The target was a probable uroporphyrin-III C-methyltransferase.

Target sequence: MSDIRIARVYDDAESESRYRVLVDRLWPRGVKKDDLQFDRWDKEVAPSSELRKWFGHRAERFDEFAERYREELDSSEAPGALLDEAGDRPISLLIAAKDAEHNHAVVLKRYLEELAG

Starting minibinder sequence: PSELVRKAADALVDIEETGDWDYIYSLIERITKAQAKAVAYEIINLFKNGEMTEAQLWDATYYNFEFFEDILSDAFMDKIHDEFWEAIKAAQ

This is the structural model for those sequences.
Amino acid sequence: MSDIRIARVYDDAESESRYRVLVDRLWPRGVKKDDLQFDRWDKEVAPSSELRKWFGHRAERFDEFAERYREELDSSEAPGALLDEAGDRPISLLIAAKDAEHNHAVVLKRYLEELAG
Amino acid sequence: PSELVRKAADALVDIEETGDWDYIYSLIERITKAQAKAVAYEIINLFKNGEMTEAQLWDATYYNFEFFEDILSDAFMDKIHDEFWEAIKAAQ
Repeated sequence: MSDIRIARVYDDAESESRYRVLVDRLWPRGVKKDDLQFDRWDKEVAPSSELRKWFGHRAERFDEFAERYREELDSSEAPGALLDEAGDRPISLLIAAKDAEHNHAVVLKRYLEELAG
Repeated sequence: PSELVRKAADALVDIEETGDWDYIYSLIERITKAQAKAVAYEIINLFKNGEMTEAQLWDATYYNFEFFEDILSDAFMDKIHDEFWEAIKAAQ
């Protein structure tokens, strides 16, 4: 039950069988509202504004960012609610980020996999 | 636009190529709420004047919103997105 993938909104093909959740705080650049199909825009699972500003796109801070973001997720009902809404469906975490290795979805994917067991 | 606003807009336009995040942060700590809105409009004006690509306009606007999301309302950001699409349409 932990078929979770990360997909960029620009590269992702629609899939009726997957639970598609946008996990960015801000709407994706260059995308009209009607052009992105998703089941939910889950801003509450995204990192806090304070944490994102501290991280500041500084890849060398990613390990500490991941630790702090997991602490935010630990104190939030949003990750559990996301899994509950997805049910048995495989999940696509939709993001706009260009850096595939140093983004919050990498952390969130692992967190959700651990939470789901 | 003020010199600070223009410098911020220019830096945001090129950030993906330059990687000068420290420079942008030094500018941003001096920018007021009114100036953050002015940066958004300067980015659009640069695009209308042919001084950046559409991809640069999207990147610069996104990072402006990201840096100032605590002081820019969702309504303002939606308004800028609408003006952005109108500017793209007018350029065609």

All structures and binding outcomes here were predicted by computer rather than measured.

The first candidate changed the binder's Glu16 to Lys, Asp22 to His and His81 to Asn. Predicted binding deteriorated, leaving the start as the incumbent. Glu16, in helix 1, had grazed target Arg29; Asp22, in helix 2, had formed a salt bridge with target Arg58; and His81, in helix 5, had rested against target Trp27. Removing acids near arginines may have hurt, but the candidate had no reliable bound structure, and no single edit could be blamed.

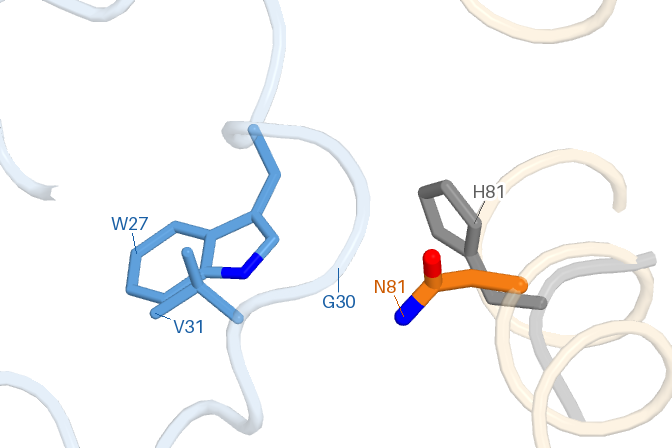
Binder His81 to Asn, with the old side chain gray, the new one orange, and target Trp27, Gly30 and Val31 blue. The close-ups each come from a single predicted structure, whose polar contacts are dashed; a bond that most other predictions lack is treated as absent in the text.

The Asp22 to Glu candidate was predicted to bind about as tightly as the incumbent and was not kept. The longer acid lost the bridge to target Arg58 and found no lasting partner, suggesting that this bridge contributed little.

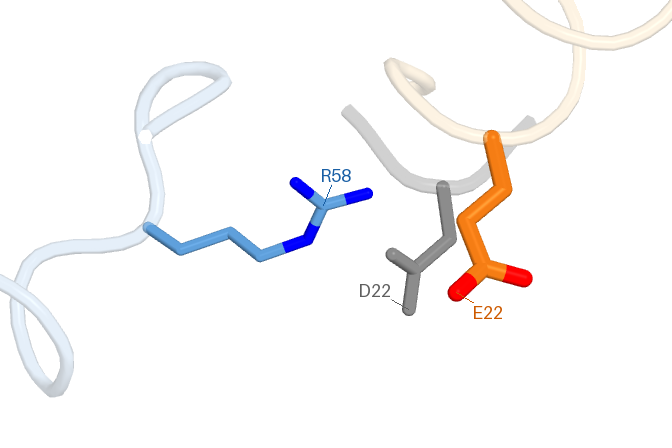
Binder Asp22 to Glu, beside target Arg58.

Next to the incumbent, Phe65 to Val was expected to bind worse. The ring, in helix 4, had packed against target Leu26. The new complex was uncertain, but a short, branched valine probably could not cover the same hydrophobic surface.

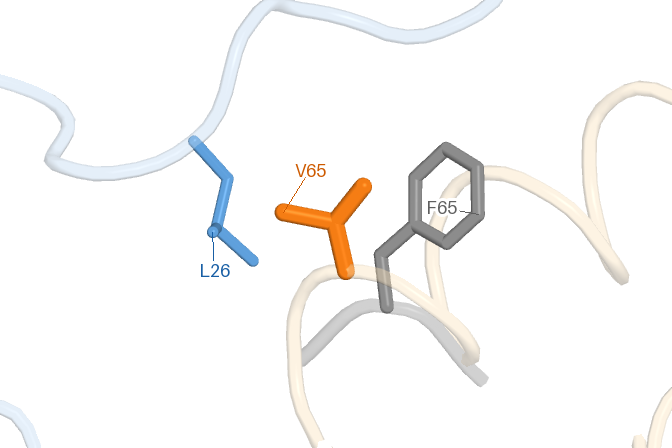
Binder Phe65 to Val, beside target Leu26.

With His81 to Phe, predicted binding declined. Histidine had lain against target Trp27, whereas phenylalanine could not be placed with confidence. An aromatic ring was apparently not enough, and polarity or shape may have mattered here.

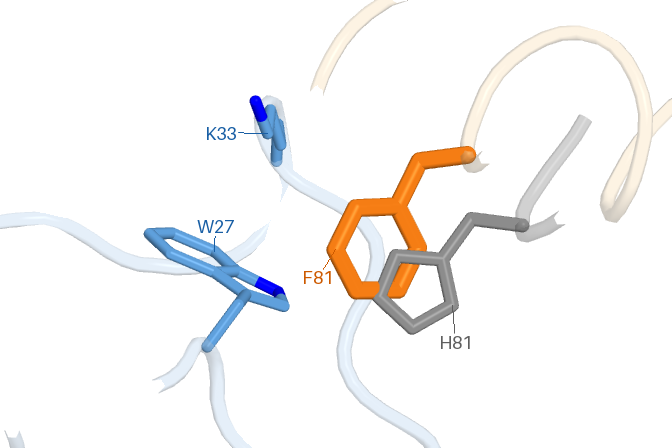
Binder His81 to Phe, with target Trp27 and Lys33.

A candidate combining Glu16 to Lys, Asp70 to Thr and Trp85 to Lys was predicted to bind far less tightly than the incumbent. Besides Glu16's light touch on target Arg29, the loop residue Asp70 had hydrogen-bonded to target Ser49 and paired with target Lys53, while Trp85, in helix 5, had covered target Gly30, Val31 and Lys32. No dependable complex emerged. Added positive charge facing a basic site and lost packing were both plausible causes.

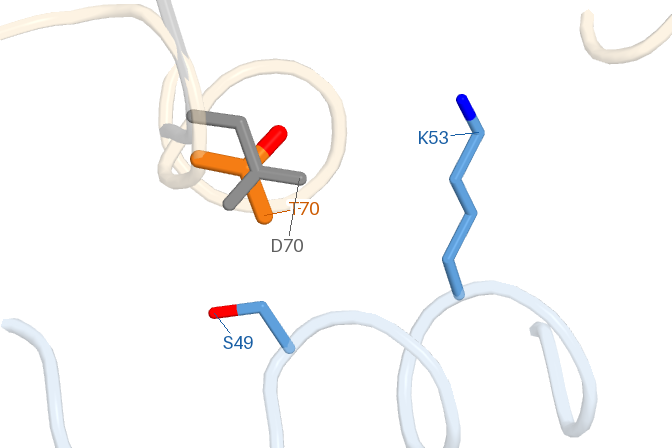
Binder Asp70 to Thr, with target Ser49 and Lys53.

Compared with the incumbent, Glu16 to Gln bound worse in the prediction. Glutamate had only brushed target Arg29, and the new arrangement was unresolved, so contacts explained little. Since glutamine is similar in size but neutral, longer-range attraction to the basic surface may have been lost.

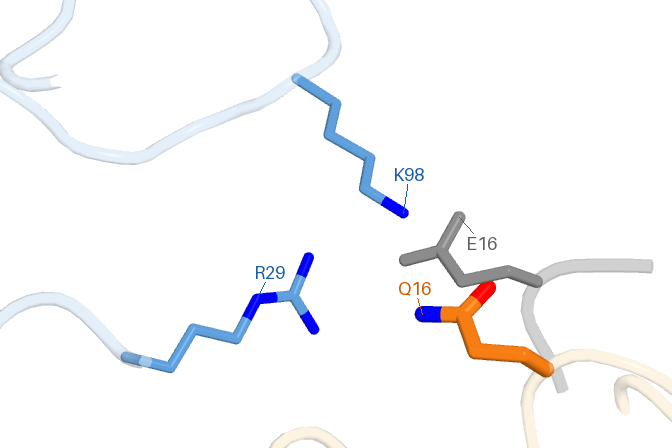
Binder Glu16 to Gln, with target Arg29 and Lys98.

For Tyr25 to Glu, Asp74 to Glu and Trp85 to Asn together, the takeaway was weaker predicted binding. Tyr25, in helix 2, had hydrogen-bonded to the backbone of target Lys53, and Asp74, in helix 5, had paired with target Arg25. Asparagine seemed unlikely to replace tryptophan's broad cover of target Gly30 through Lys32, but the candidate lacked a trustworthy placement and the edits could not be separated.

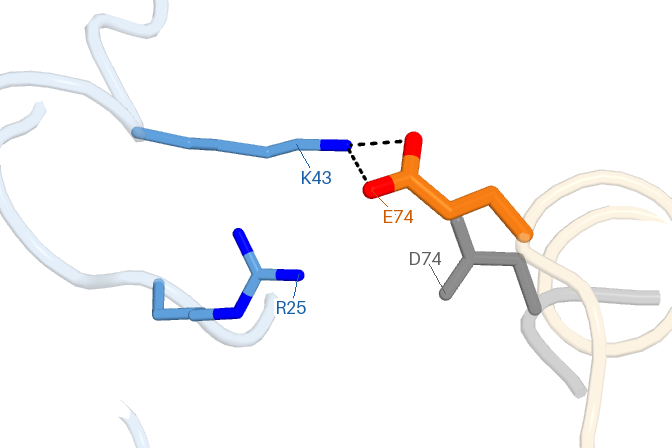
Binder Asp74 to Glu, with target Arg25 and Lys43.

The Tyr63 to Leu candidate was modelled as binding less tightly than the incumbent. This helix 4 tyrosine had leaned on target His57. Leucine's contacts could not be established, but it lacks both the flat ring and the hydroxyl, either of which might have mattered.

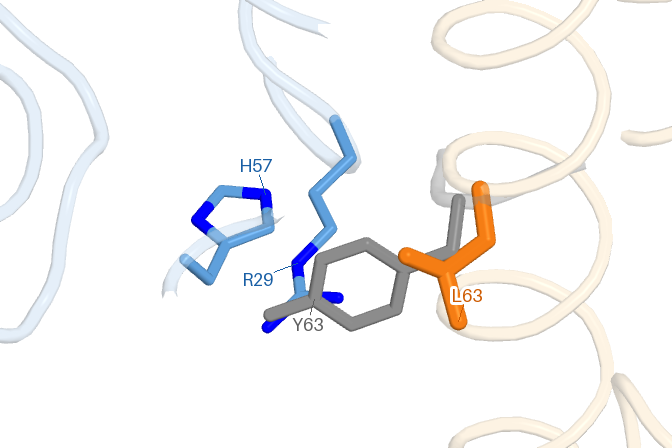
Binder Tyr63 to Leu, with target Arg29 and His57.

Set beside the incumbent, Tyr25 to Ser was predicted to bind about equally well, and tyrosine stayed. The small serine made no persistent target contact, so the hydrogen bond to the backbone of target Lys53 appeared dispensable.

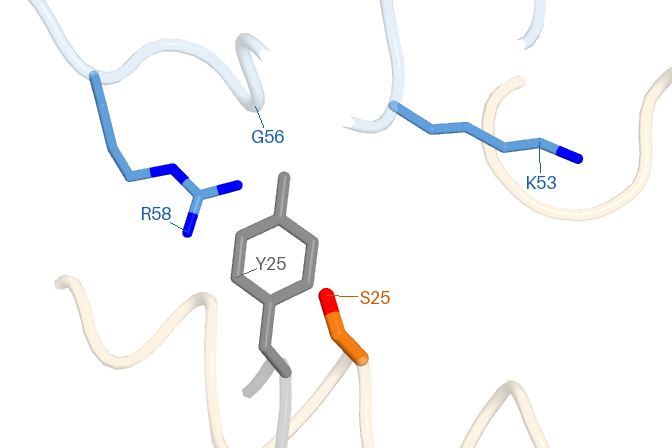
Binder Tyr25 to Ser, with target Lys53, Gly56 and Arg58.

With Tyr25 to Gln, computed binding held steady and the incumbent remained. Despite reaching farther than serine, glutamine also lost the bond to target Lys53 without replacing it, further evidence of a tolerant position.

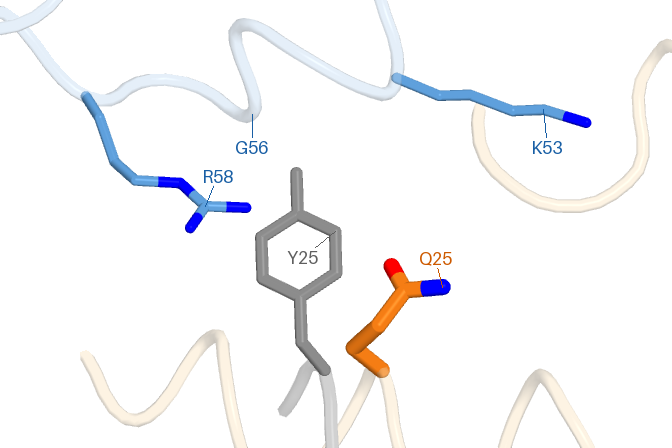
Binder Tyr25 to Gln, with target Lys53, Gly56 and Arg58.

The Phe67 to Met candidate was expected to bind about as tightly as the incumbent and was set aside. This helix 4 residue hydrogen-bonded to target Lys53 through its own backbone. Methionine preserved that bond, which probably explained why the swap mattered little.

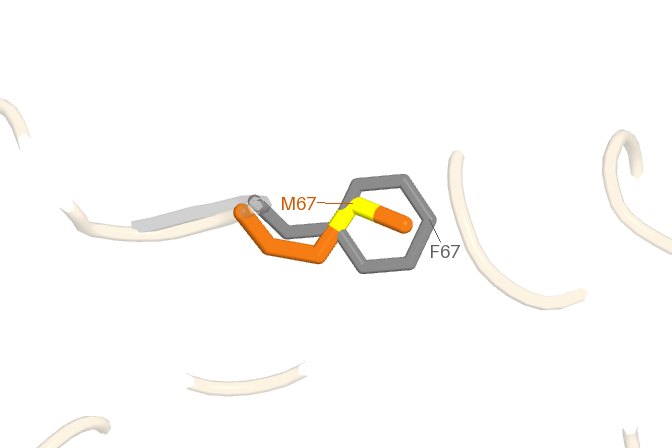
Binder Phe67 to Met, with no target residue near enough to draw.

Against the incumbent, the combination of Trp58 to Gln, Met77 to Val and Trp85 to Phe was predicted to bind worse. Trp58, in helix 4, had lain across target Arg29 and Gly30; Met77, in helix 5, had just reached target Leu26; and Trp85 had covered target Gly30 through Lys32. All three side chains shrank, suggesting lost packing, although there was no reliable complex to confirm it.

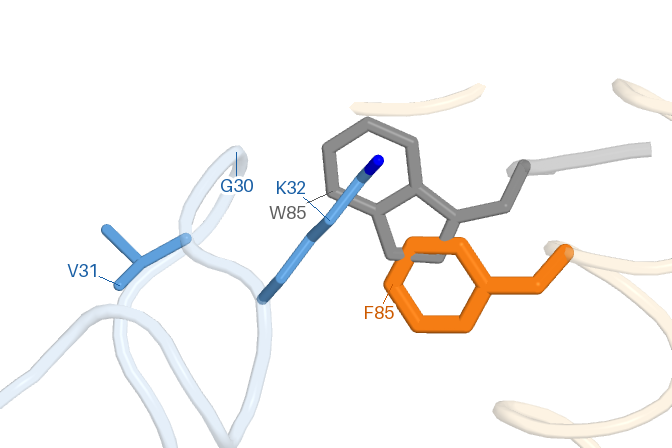
Binder Trp85 to Phe, with target Gly30, Val31 and Lys32.

With Ile24 to Ala, Glu69 to Asp and His81 to Arg, predicted binding improved, and this candidate became the incumbent. Position 24, in helix 2, had no stable target contact before or after. In the loop, Asp69 kept glutamate's hydrogen bond to target Ser49 and bridge to target Arg52, gave up packing on that serine, and added a salt bridge and a backbone hydrogen bond with target Arg25. Arg81 still packed on target Trp27, a pairing that suits a flat, charged group and an aromatic face. Elsewhere, binder Tyr63 gained a hydrogen bond to target Arg29, and binder Asp70 lost its bond to target Ser49. The credit could not be assigned to any one edit.

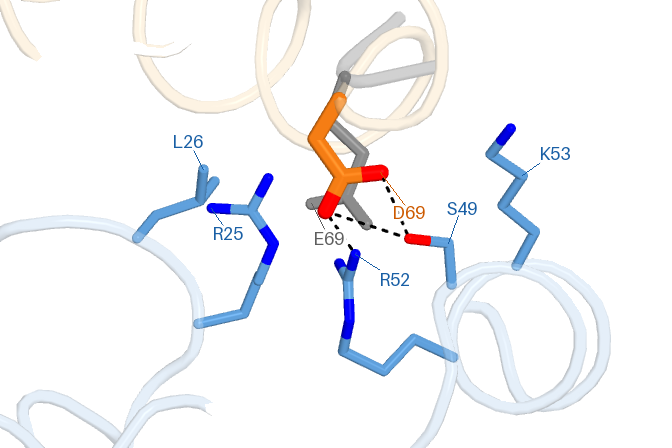
Binder Glu69 to Asp, with target Arg25, Leu26, Ser49, Arg52 and Lys53.

The Asp78 to Leu candidate was predicted to bind far less tightly than the new incumbent. Asp78, in helix 5, had formed a salt bridge with target Lys33. The resulting structure was uncertain, but leucine cannot pair with a charge, so losing this bridge was a likely cause.

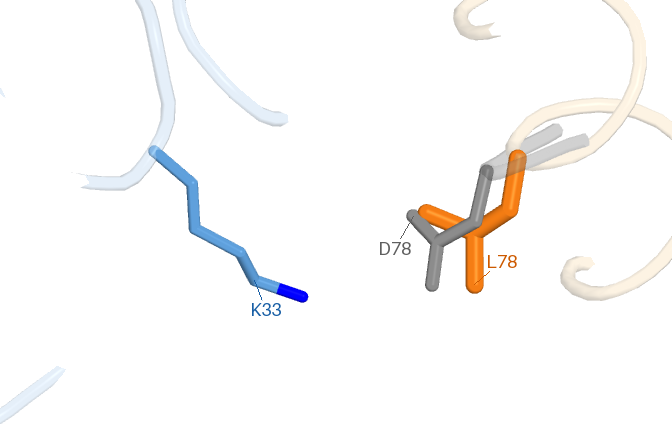
Binder Asp78 to Leu, beside target Lys33.

Tried on this incumbent, Phe67 to Met bound about equally well in the prediction and was not carried forward. Its backbone bond to target Lys53 survived. Binder Tyr63 lost its hydrogen bond to target Arg29, and binder Asp69 its bridge to target Arg25, suggesting that neither was essential.

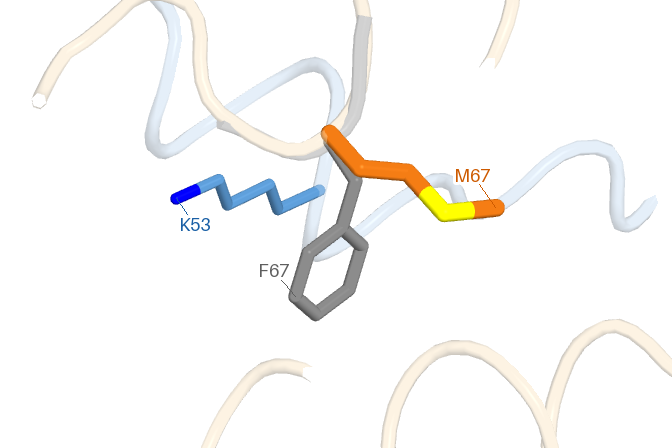
Binder Phe67 to Met, beside target Lys53.

For Tyr63 to Trp, Asp70 to Asn and Met77 to Phe, predicted binding deteriorated sharply. Tyr63 had engaged target Arg29 and His57, Asp70 had paired with target Lys53, and Met77 had nestled against target Leu26. The larger rings may have crowded the interface while the amide removed a charge pair, but no credible complex was available to distinguish these effects.

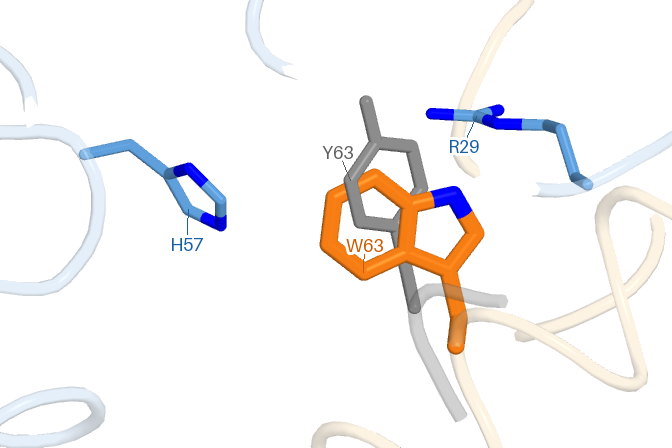
Binder Tyr63 to Trp, with target Arg29 and His57.

The Ile28 to Leu candidate was computed to bind more tightly than the incumbent and replaced it. Neither side chain at this helix 2 position held a target contact. Elsewhere, binder Tyr25 gained packing on target Lys53, binder Asp59 a bridge to target Lys98, and binder Asp70 packing on target Ser49, while binder Asp69 lost its bridge to target Arg25. Leucine generally suits helices better and may have adjusted how the binder presented its surface.

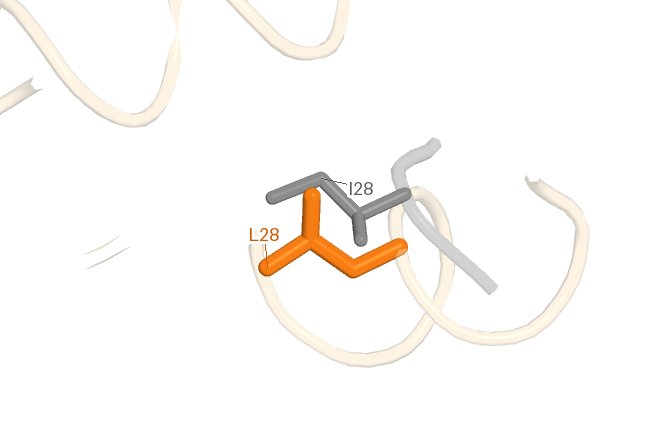
Binder Ile28 to Leu, with no target residue near enough to draw.

Next to that incumbent, Phe84 to Ile was predicted to bind far better, and it was kept. Neither residue at this helix 5 position touched the target consistently, so direct contacts did not explain the gain. The smaller side chain might have let the helix bearing Arg81 and Trp85 settle more favorably.

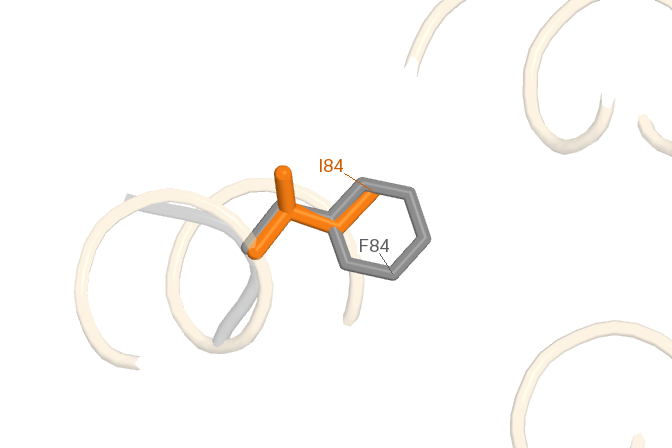
Binder Phe84 to Ile, with no target residue near enough to draw.

The best design overall carried Ile24 to Ala, Ile28 to Leu, Glu69 to Asp, His81 to Arg and Phe84 to Ile. It was predicted to bind far better than the start, with a confidently modelled interface.

Final sequence: PSELVRKAADALVDIEETGDWDYAYSLLERITKAQAKAVAYEIINLFKNGEMTEAQLWDATYYNFEFFDDILSDAFMDKIRDEIWEAIKAAQ

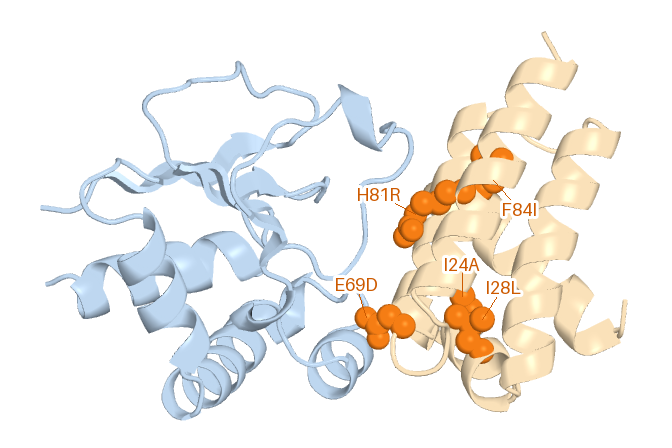
The whole final complex, with the target pale blue, the binder pale orange, and side chains that differ from the start as orange spheres.

The predictions favored a binder that met this basic surface with acids. In the final model, binder Glu16 paired with target Lys98, Asp59 with target Arg29 and Lys98, Asp69 with target Arg25 and Arg52, Asp70 with target Lys53, Asp74 with target Lys43, and Asp78 with target Lys33. Single edits supported the acids at 16 and especially 78.

They also favored broad packing, with binder Trp58 on target Arg29 and Gly30, binder Tyr62, Phe65 and Met77 on target Leu26, Tyr63 on target His57, Arg81 on target Trp27, and Trp85 on target Gly30 through Lys32. Binder positions 22, 25 and 67 tolerated the replacements tried, while Leu28 and Ile84 helped without steady target contacts of their own. The changes to avoid, by these predictions, were neutralizing 16 or 78, trading the rings at 63 or 65 for smaller aliphatic groups, and placing phenylalanine at 81. Shrinking the tryptophans at 58 and 85 or removing the charge at 70 also looked unfavorable, though those edits were tested only in combination.